# Mutations in a minibinder against a bacterial sugar transaminase

Target, UDP-4-amino-4,6-dideoxy-N-acetyl-beta-L-altrosamine transaminase: MPYGRQWVDDDDVAAVTAALRSDRLTQGPCVEEFEDALAQRCGAAQAVAVCNGTAALHLACLAAGIGPGDEVVTSPLTFAASANCALYAGAEARFADVRPDTGCMDAADLASRVTERTRAVVPVHYAGHPCDTDRIAEVARRAGAVVIEDACHALGAEHLGRSVGSCEHADMTVFSFHPVKHVTTGEGGAVLTNDDALAERLRTLRHHGIVADPARQRFRGEEDGGWYYEVGELGHNFRITDLQCALGTSQLRKLDAWVARRREIKAAYDEAFAGLPGVDVPAETPGAISSWHLYPLRVPAERRRAVYDGLHARGILVQVHYVPVHLMPVYRDRYGHGPGDFPAAEAYYAREISLPMFPALTDAQVARVVDAVTEMVGGAR

Starting binder, 63 residues: MTRVERIVAQILEESGDNFNPAEMFGRLVTIISENPDITIEQGEEAVEKLYAAIKRRAAELAS

Modelled complex:
Amino acid sequence: MPYGRQWVDDDDVAAVTAALRSDRLTQGPCVEEFEDALAQRCGAAQAVAVCNGTAALHLACLAAGIGPGDEVVTSPLTFAASANCALYAGAEARFADVRPDTGCMDAADLASRVTERTRAVVPVHYAGHPCDTDRIAEVARRAGAVVIEDACHALGAEHLGRSVGSCEHADMTVFSFHPVKHVTTGEGGAVLTNDDALAERLRTLRHHGIVADPARQRFRGEEDGGWYYEVGELGHNFRITDLQCALGTSQLRKLDAWVARRREIKAAYDEAFAGLPGVDVPAETPGAISSWHLYPLRVPAERRRAVYDGLHARGILVQVHYVPVHLMPVYRDRYGHGPGDFPAAEAYYAREISLPMFPALTDAQVARVVDAVTEMVGGAR
Amino acid sequence: MTRVERIVAQILEESGDNFNPAEMFGRLVTIISENPDITIEQGEEAVEKLYAAIKRRAAELAS
Repeated sequence: MPYGRQWVDDDDVAAVTAALRSDRLTQGPCVEEFEDALAQRCGAAQAVAVCNGTAALHLACLAAGIGPGDEVVTSPLTFAASANCALYAGAEARFADVRPDTGCMDAADLASRVTERTRAVVPVHYAGHPCDTDRIAEVARRAGAVVIEDACHALGAEHLGRSVGSCEHADMTVFSFHPVKHVTTGEGGAVLTNDDALAERLRTLRHHGIVADPARQRFRGEEDGGWYYEVGELGHNFRITDLQCALGTSQLRKLDAWVARRREIKAAYDEAFAGLPGVDVPAETPGAISSWHLYPLRVPAERRRAVYDGLHARGILVQVHYVPVHLMPVYRDRYGHGPGDFPAAEAYYAREISLPMFPALTDAQVARVVDAVTEMVGGAR
Repeated sequence: MTRVERIVAQILEESGDNFNPAEMFGRLVTIISENPDITIEQGEEAVEKLYAAIKRRAAELAS
């Protein structure tokens, strides 16, 4: 039993099969269809689909003009890509500590971390729970920084009555469509924005930095015909395929039903675990509706290894999200980070085990996880 | 074995004990997209064969 899984059905197969018969397998109509469906579902003006979530974070930094001399502030309780995107853009990564209840960026700690060099803040919607994005955006605005939401866990979440991806309190929102995510394209990502200039720049950078529109070209002469293009800045080959987007569009139609099932599983786990000594169930704060990509149970730190190993021995393949990024050798060596630098993130990590959380879990499988966890947490007695 | 049969067999082998239908199907979609010499008919056959194998494996795990 894995911690995460996504399904494929007859509608997904039909969508991919139909796309095979189209005249275009790259840069075709399925990409735009998926982008339009995603923007509409999230309430954003534009979506730009790319080959994965790491590429989406990288392009968001470049589109924001992030470069040498700039600082990007993110969470240490995340996958390394949230911080690595700063380094890929030639900037420096910085960290703000997390709330001990949600594992999301603490806006008050962020306020103590921003400097005159801060040009972006990358809040991570940990486990599918949205950050306090209104408060984070206020801190970023005072620093003159953009907000790039790392929502790779959080498709289908809501904050203050708005979908994650609406960009109500952000310049850009990033999703991942990896196989274990809410919606998959096999591999994929997207950047959502309400700023048409950002969307245009993202599309240009996604495809080598190519400028084919004569109105945007700098050096077009009278002899230059329909073949002429310019490269205005160095872009990348971060395109997603039409077949991947056809799968994504089919998957996206199931999002609401799948999030509803994840929330049912969340409620069943909470009911079972909330009374266990030394155990904390994942918090959901007022104004937030989490999409629960993960179920991050916190057990006593001194027992976390034994609980992890015991669940694996029972065929329940739990994970840990995450070894804090500031403790990774690349960040220790570059910035001198070490234990104690972000105590709330470190304490969250020390207790965390991600239980199986995906729509295809049966009630019998949920009951099996409940029984095993209850035994492992209580079994020291 | 045909090219289609080899592709499907490779995806099944890579999956091993870690059964993830979306990962398997996404892997096939990527292979078809990156190999323009795969014909439409071969792509359709590969989709059908892999999905049938996914359903059979799911049924075996449920029994």

The target site combines an N-terminal loop (R5 to D9), helical residues including D10, V13, V16, R21, L243, Q244 and L247, and loops around P179 and T241. The binder meets it with helices 2 and 3 and the loop preceding helix 2. All structures and binding outcomes here are computed, not measured. Each variant carries mutations in the binder and is compared with its parent, the best design so far.

## E23R + I40V + E48Q

With E23R + I40V + E48Q, predicted binding is stronger, and this variant becomes the parent. In helix 2, R23 rests against target P179 as the glutamate did. In helix 3, V40 packs on target R21, which isoleucine only grazed, and Q48 newly brushes target V13 and T17. Binder E44 also gains packing on R21. Removing two negative charges may suit this partly acidic site, but no single mutation can be credited.

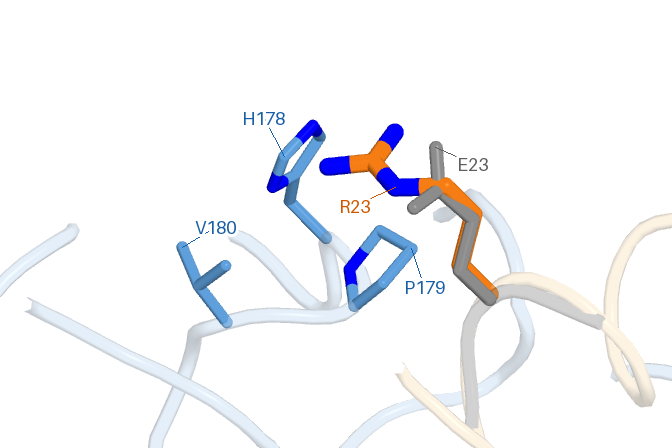
E23R near target H178, P179 and V180, with the old side chain gray, the new one orange and target residues blue. Only one of the repeated predictions is pictured each time, with dashes for its possible hydrogen bonds; the discussion ignores those that don't recur across predictions.

## A22F + V29W + S33I

A22F + V29W + S33I is far less likely to bind, by the model, and has no reliable pose. All three enlarge helix 2 residues already touching the target: A22 against Q6, P179 and T184, V29 against V16, L243 and Q244, and S33 against T241. Crowding is a plausible cause.

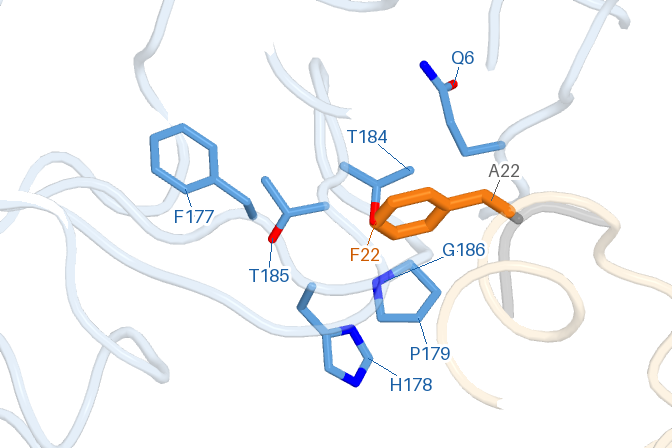
A22F, overlaid on the parent's pose, near target Q6, P179 and T184.

## R23H + V47P + A58Q

The predicted effect of R23H + V47P + A58Q is strongly negative, leaving the binder's placement uncertain. In the parent, R23 contacts target P179, V47 lies lightly against the target helix bearing V13, and A58 touches target W7. Proline lacks a backbone amide hydrogen and may disrupt helix 3, although the other mutations could contribute.

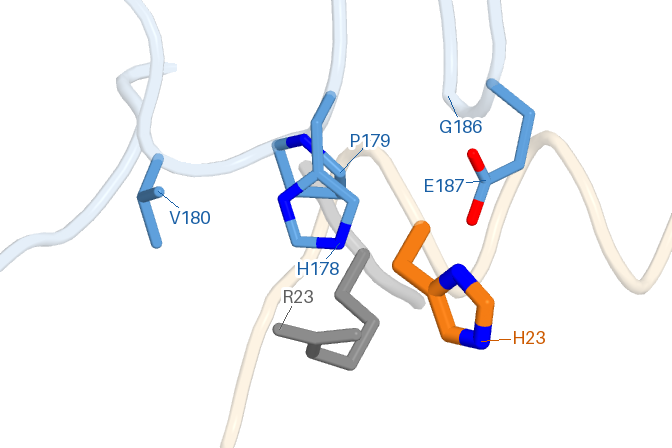
R23H near target H178, P179 and V180.

## P21I

P21I alone greatly weakens predicted binding, and no dependable complex emerges. Binder P21 opens helix 2 and packs on target R5 and W7. Its compact ring probably both fits this spot and fixes the backbone at the start of the helix, which isoleucine would do less well.

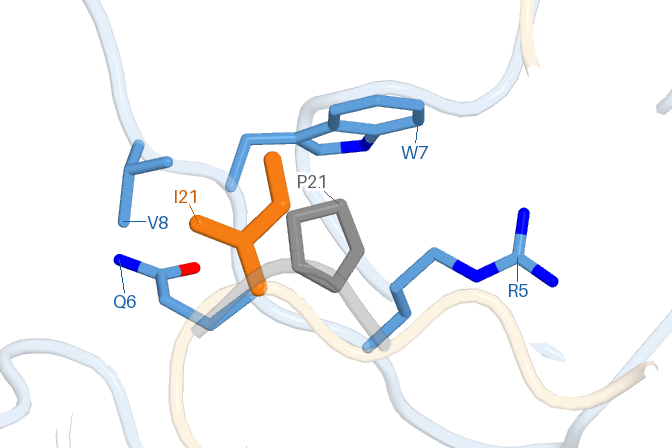
P21I, overlaid on the parent's pose, beside target R5, Q6, W7 and V8.

## A46L

The modelled interface deteriorates sharply with A46L. Neither side chain at this helix 3 position holds a steady target contact, yet contacts vanish elsewhere: binder F19 with target W7, binder P21 with target R5, and the backbone hydrogen bond from binder A22 to target Q6. The effect appears indirect, and the parent is retained.

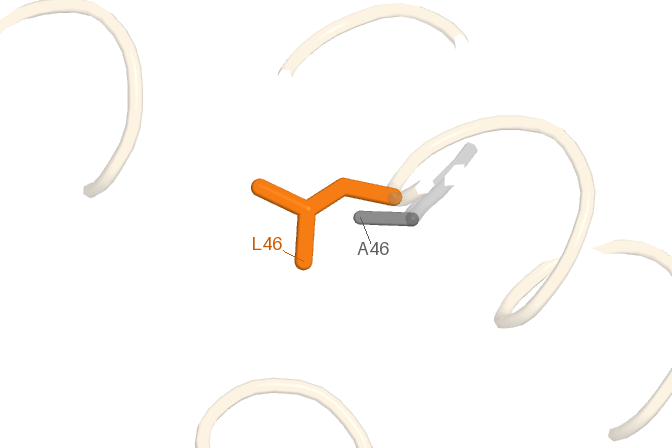
A46L, with no target residue close enough to draw.

## N18I + P21I + V29W

N18I + P21I + V29W makes predicted binding much weaker, with no credible pose. Loop residue N18 only skims target P2 in the parent. P21I is already damaging alone and could account for the result, so little is learned about tryptophan in V29's place against target V16 and L243.

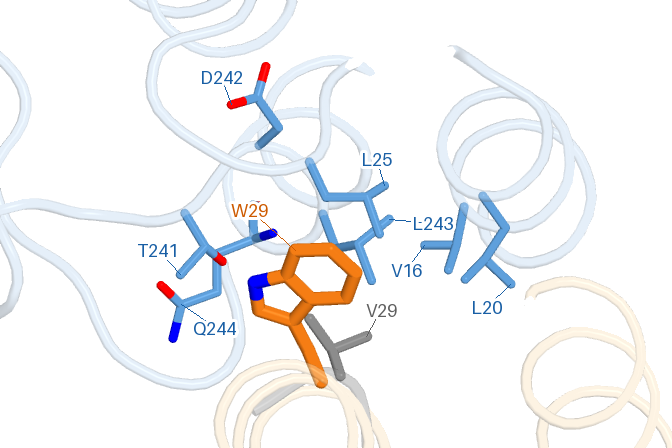
V29W, overlaid on the parent's pose, near target V16, L243 and Q244.

## P21Y + E44K + A58K

By the model, P21Y + E44K + A58K is much less likely to bind and cannot be placed with confidence. E44K replaces a salt bridge to target R21 with a potential repulsion, while the other mutations put larger side chains where P21 and A58 meet target W7. Any of these could be responsible.

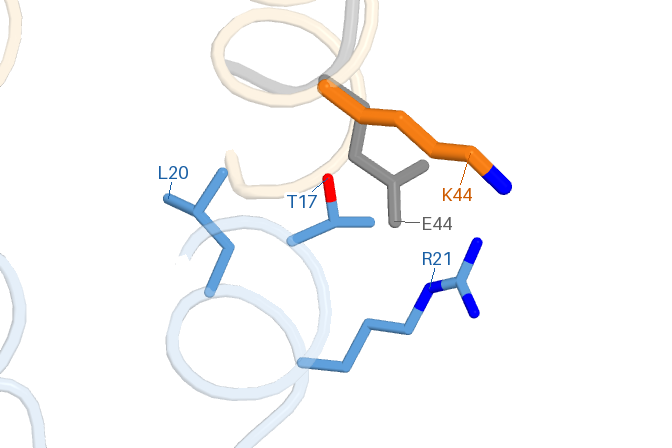
E44K, overlaid on the parent's pose, near target T17, L20 and R21.

## R23N + F25D + Y51H

R23N + F25D + Y51H has a large negative predicted effect, and its pose is unresolved. Binder F25 packs among target V8, V13, V16 and L247, where a charged aspartate should be costly to bury. Histidine may not reproduce Y51's packing and hydrogen bonds at target D10, and asparagine shortens the side chain facing target P179.

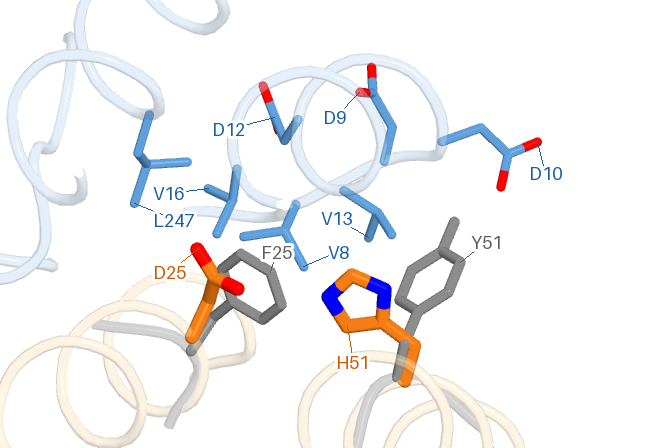
F25D and Y51H, overlaid on the parent's pose, near target V8, D10, V13, V16 and L247.

## F19L + F25L + V29M

Predicted binding is far weaker for F19L + F25L + V29M, which yields no trustworthy pose. All three positions remain hydrophobic, but the rings against target W7 and the V8 patch are gone, and a longer chain faces target L243. Shape therefore seems to matter as well as hydrophobicity.

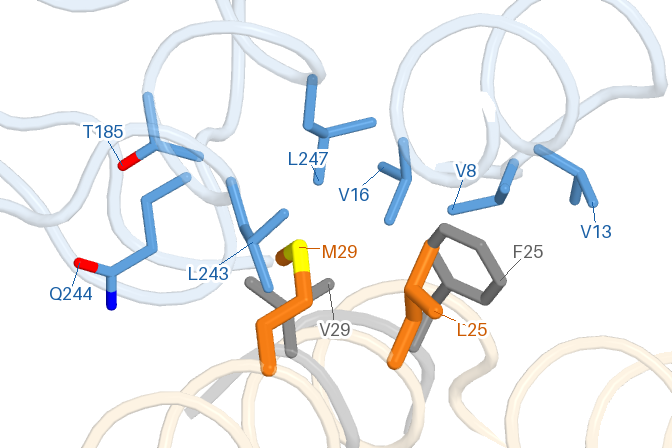
V29M and F25L near target V8, V13, V16, L243 and L247.

## S33N

With S33N alone, the modelled interface deteriorates severely and the binding position becomes uncertain. S33 sits against target T241, with a hydrogen bond to it in the starting design. Asparagine is also polar, so its extra size or different geometry is the likely difficulty.

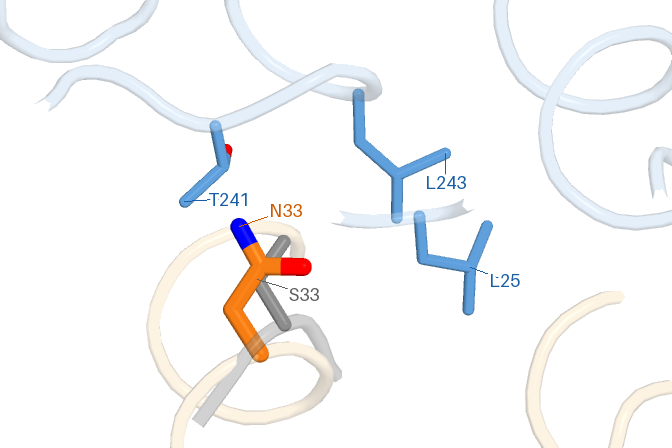
S33N, overlaid on the parent's pose, near target L25, T241 and L243.

## N18R + A22F + Y51L

N18R + A22F + Y51L is predicted to bind far more weakly, without a well-defined complex. Phenylalanine again may crowd A22's position beside target Q6, and leucine lacks Y51's ring and its side-chain capacity to hydrogen-bond with target D10. The part played by arginine near target P2 is unknown.

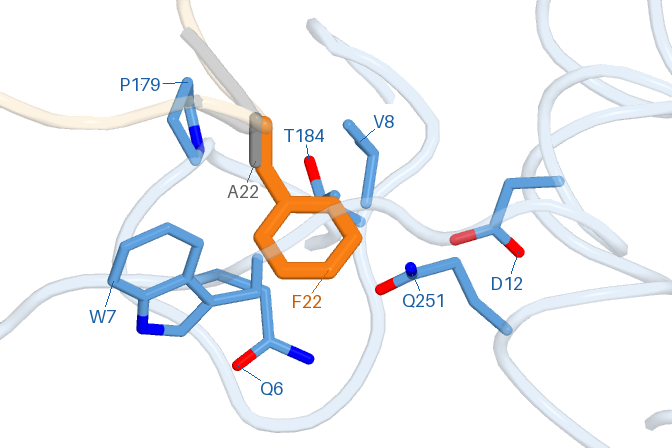
A22F, overlaid on the parent's pose, near target Q6, W7, P179 and T184.

## T30N + L50M + Y51W

The modelled interface improves with T30N + L50M + Y51W, and all three are carried forward. T30 only grazes target Q244 in the parent, whereas N30 hydrogen-bonds to it and to the target E187 backbone, while packing on G186 and E187. An amide, both donor and acceptor, suits this polar spot.

W51 keeps the packing on target V8, D9, D10 and V13 and one hydrogen bond to D10, but loses the bond to its backbone. Position 50 has no steady target contact before or after, and binder E44 loses its packing on target T17. N30 is the most visible source of the gain, though it is not tested alone.

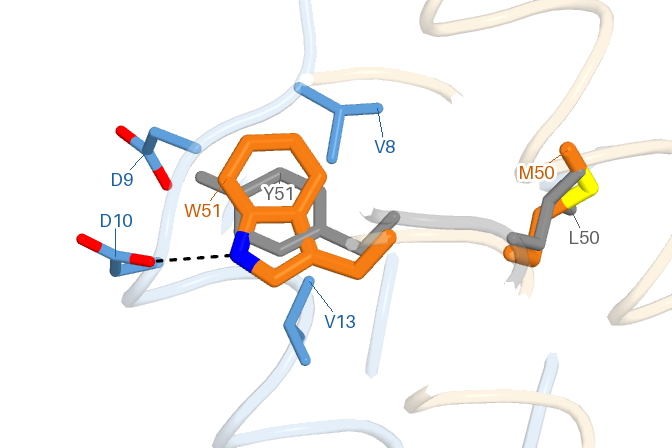
Y51W and L50M, with target V8, D9, D10 and V13.

## A22H

The predicted effect of A22H is strongly negative, with no reliable pose. A22 packs on target Q6, and their backbones share a hydrogen bond. Like both variants containing A22F, this isolated mutation suggests that a ring is too large for such a close approach.

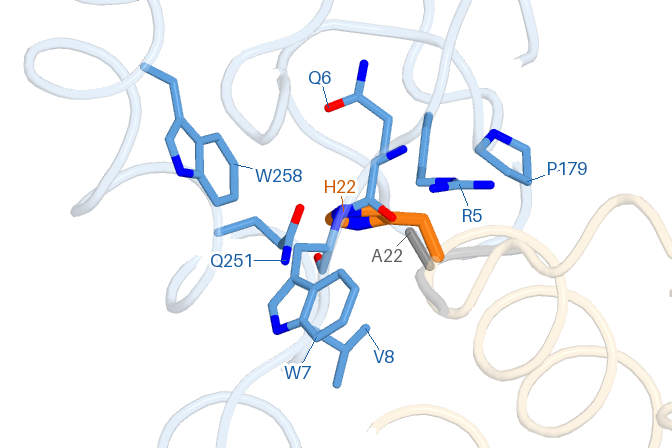
A22H, overlaid on the parent's pose, near target Q6, W7 and P179.

## A46L

On the current parent, A46L strengthens predicted binding and is kept. L46 still has no steady target contact, but binder N20 gains a hydrogen bond to target Q6. The opposite outcome seen earlier suggests dependence on the intervening mutations, perhaps L50M one helical turn away. The contacts do not establish a mechanism.

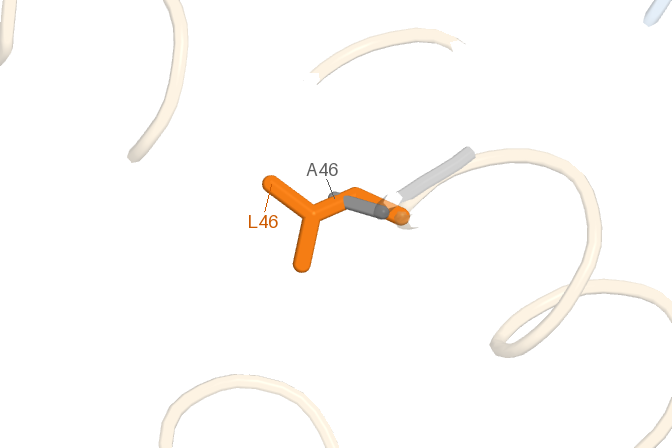
A46L, with no target residue within drawing range.

## G26E + S33K + A58P

G26E + S33K + A58P leaves the design far less likely to bind, by the model, and without a convincing pose. Long charged side chains replace G26 near target G186 and S33 against target T241, while proline enters helix 3 beside target W7. Both crowding and helix distortion are plausible.

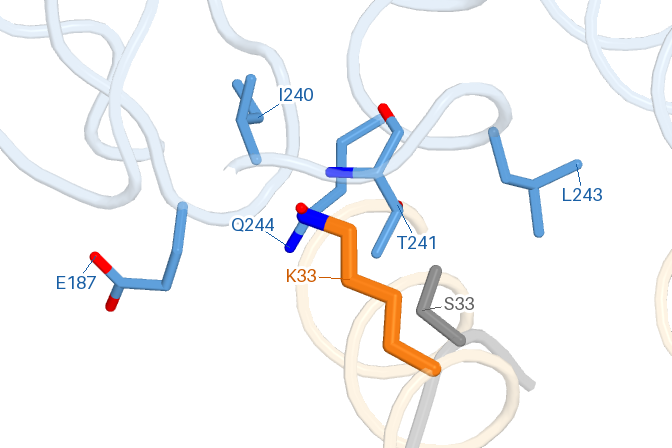
S33K, overlaid on the parent's pose, near target T241, L243 and Q244.

## The resulting design and what the target favors

The best design carries E23R + T30N + I40V + A46L + E48Q + L50M + Y51W. Its interface is confidently modelled, and its predicted binding is much stronger than that of the starting binder.

Final sequence: MTRVERIVAQILEESGDNFNPARMFGRLVNIISENPDITVEQGEELVQKMWAAIKRRAAELAS

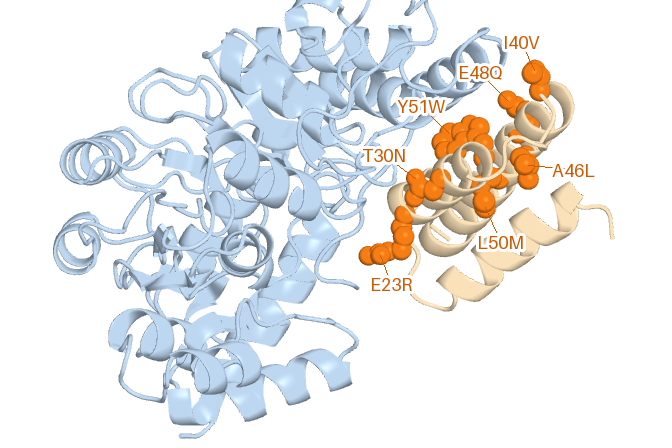
The final complex, with the target pale blue, the binder pale orange and mutated side chains as orange spheres.

The predictions favor a closely fitted hydrophobic center, with binder F25 on target V8, V13, V16 and L247, and binder V29 and I32 on target L243. Along the target's R5 to W7 loop, they favor aromatic F19, proline at 21 and alanine at 22. Around these, the best design uses a small hydroxyl at 33 for target T241, an amide at 30 for target E187 and Q244, an acid at 44 for target R21, and a large hydrogen-bonding aromatic at 51 for target D10.

Single mutations argue against replacing P21 or enlarging A22 or S33. Combined mutations suggest, less firmly, avoiding charge at 25, bulk at 29, charge reversal at 44 and proline within helix 3. Positions away from the target, such as 46, need reassessing in each new parent.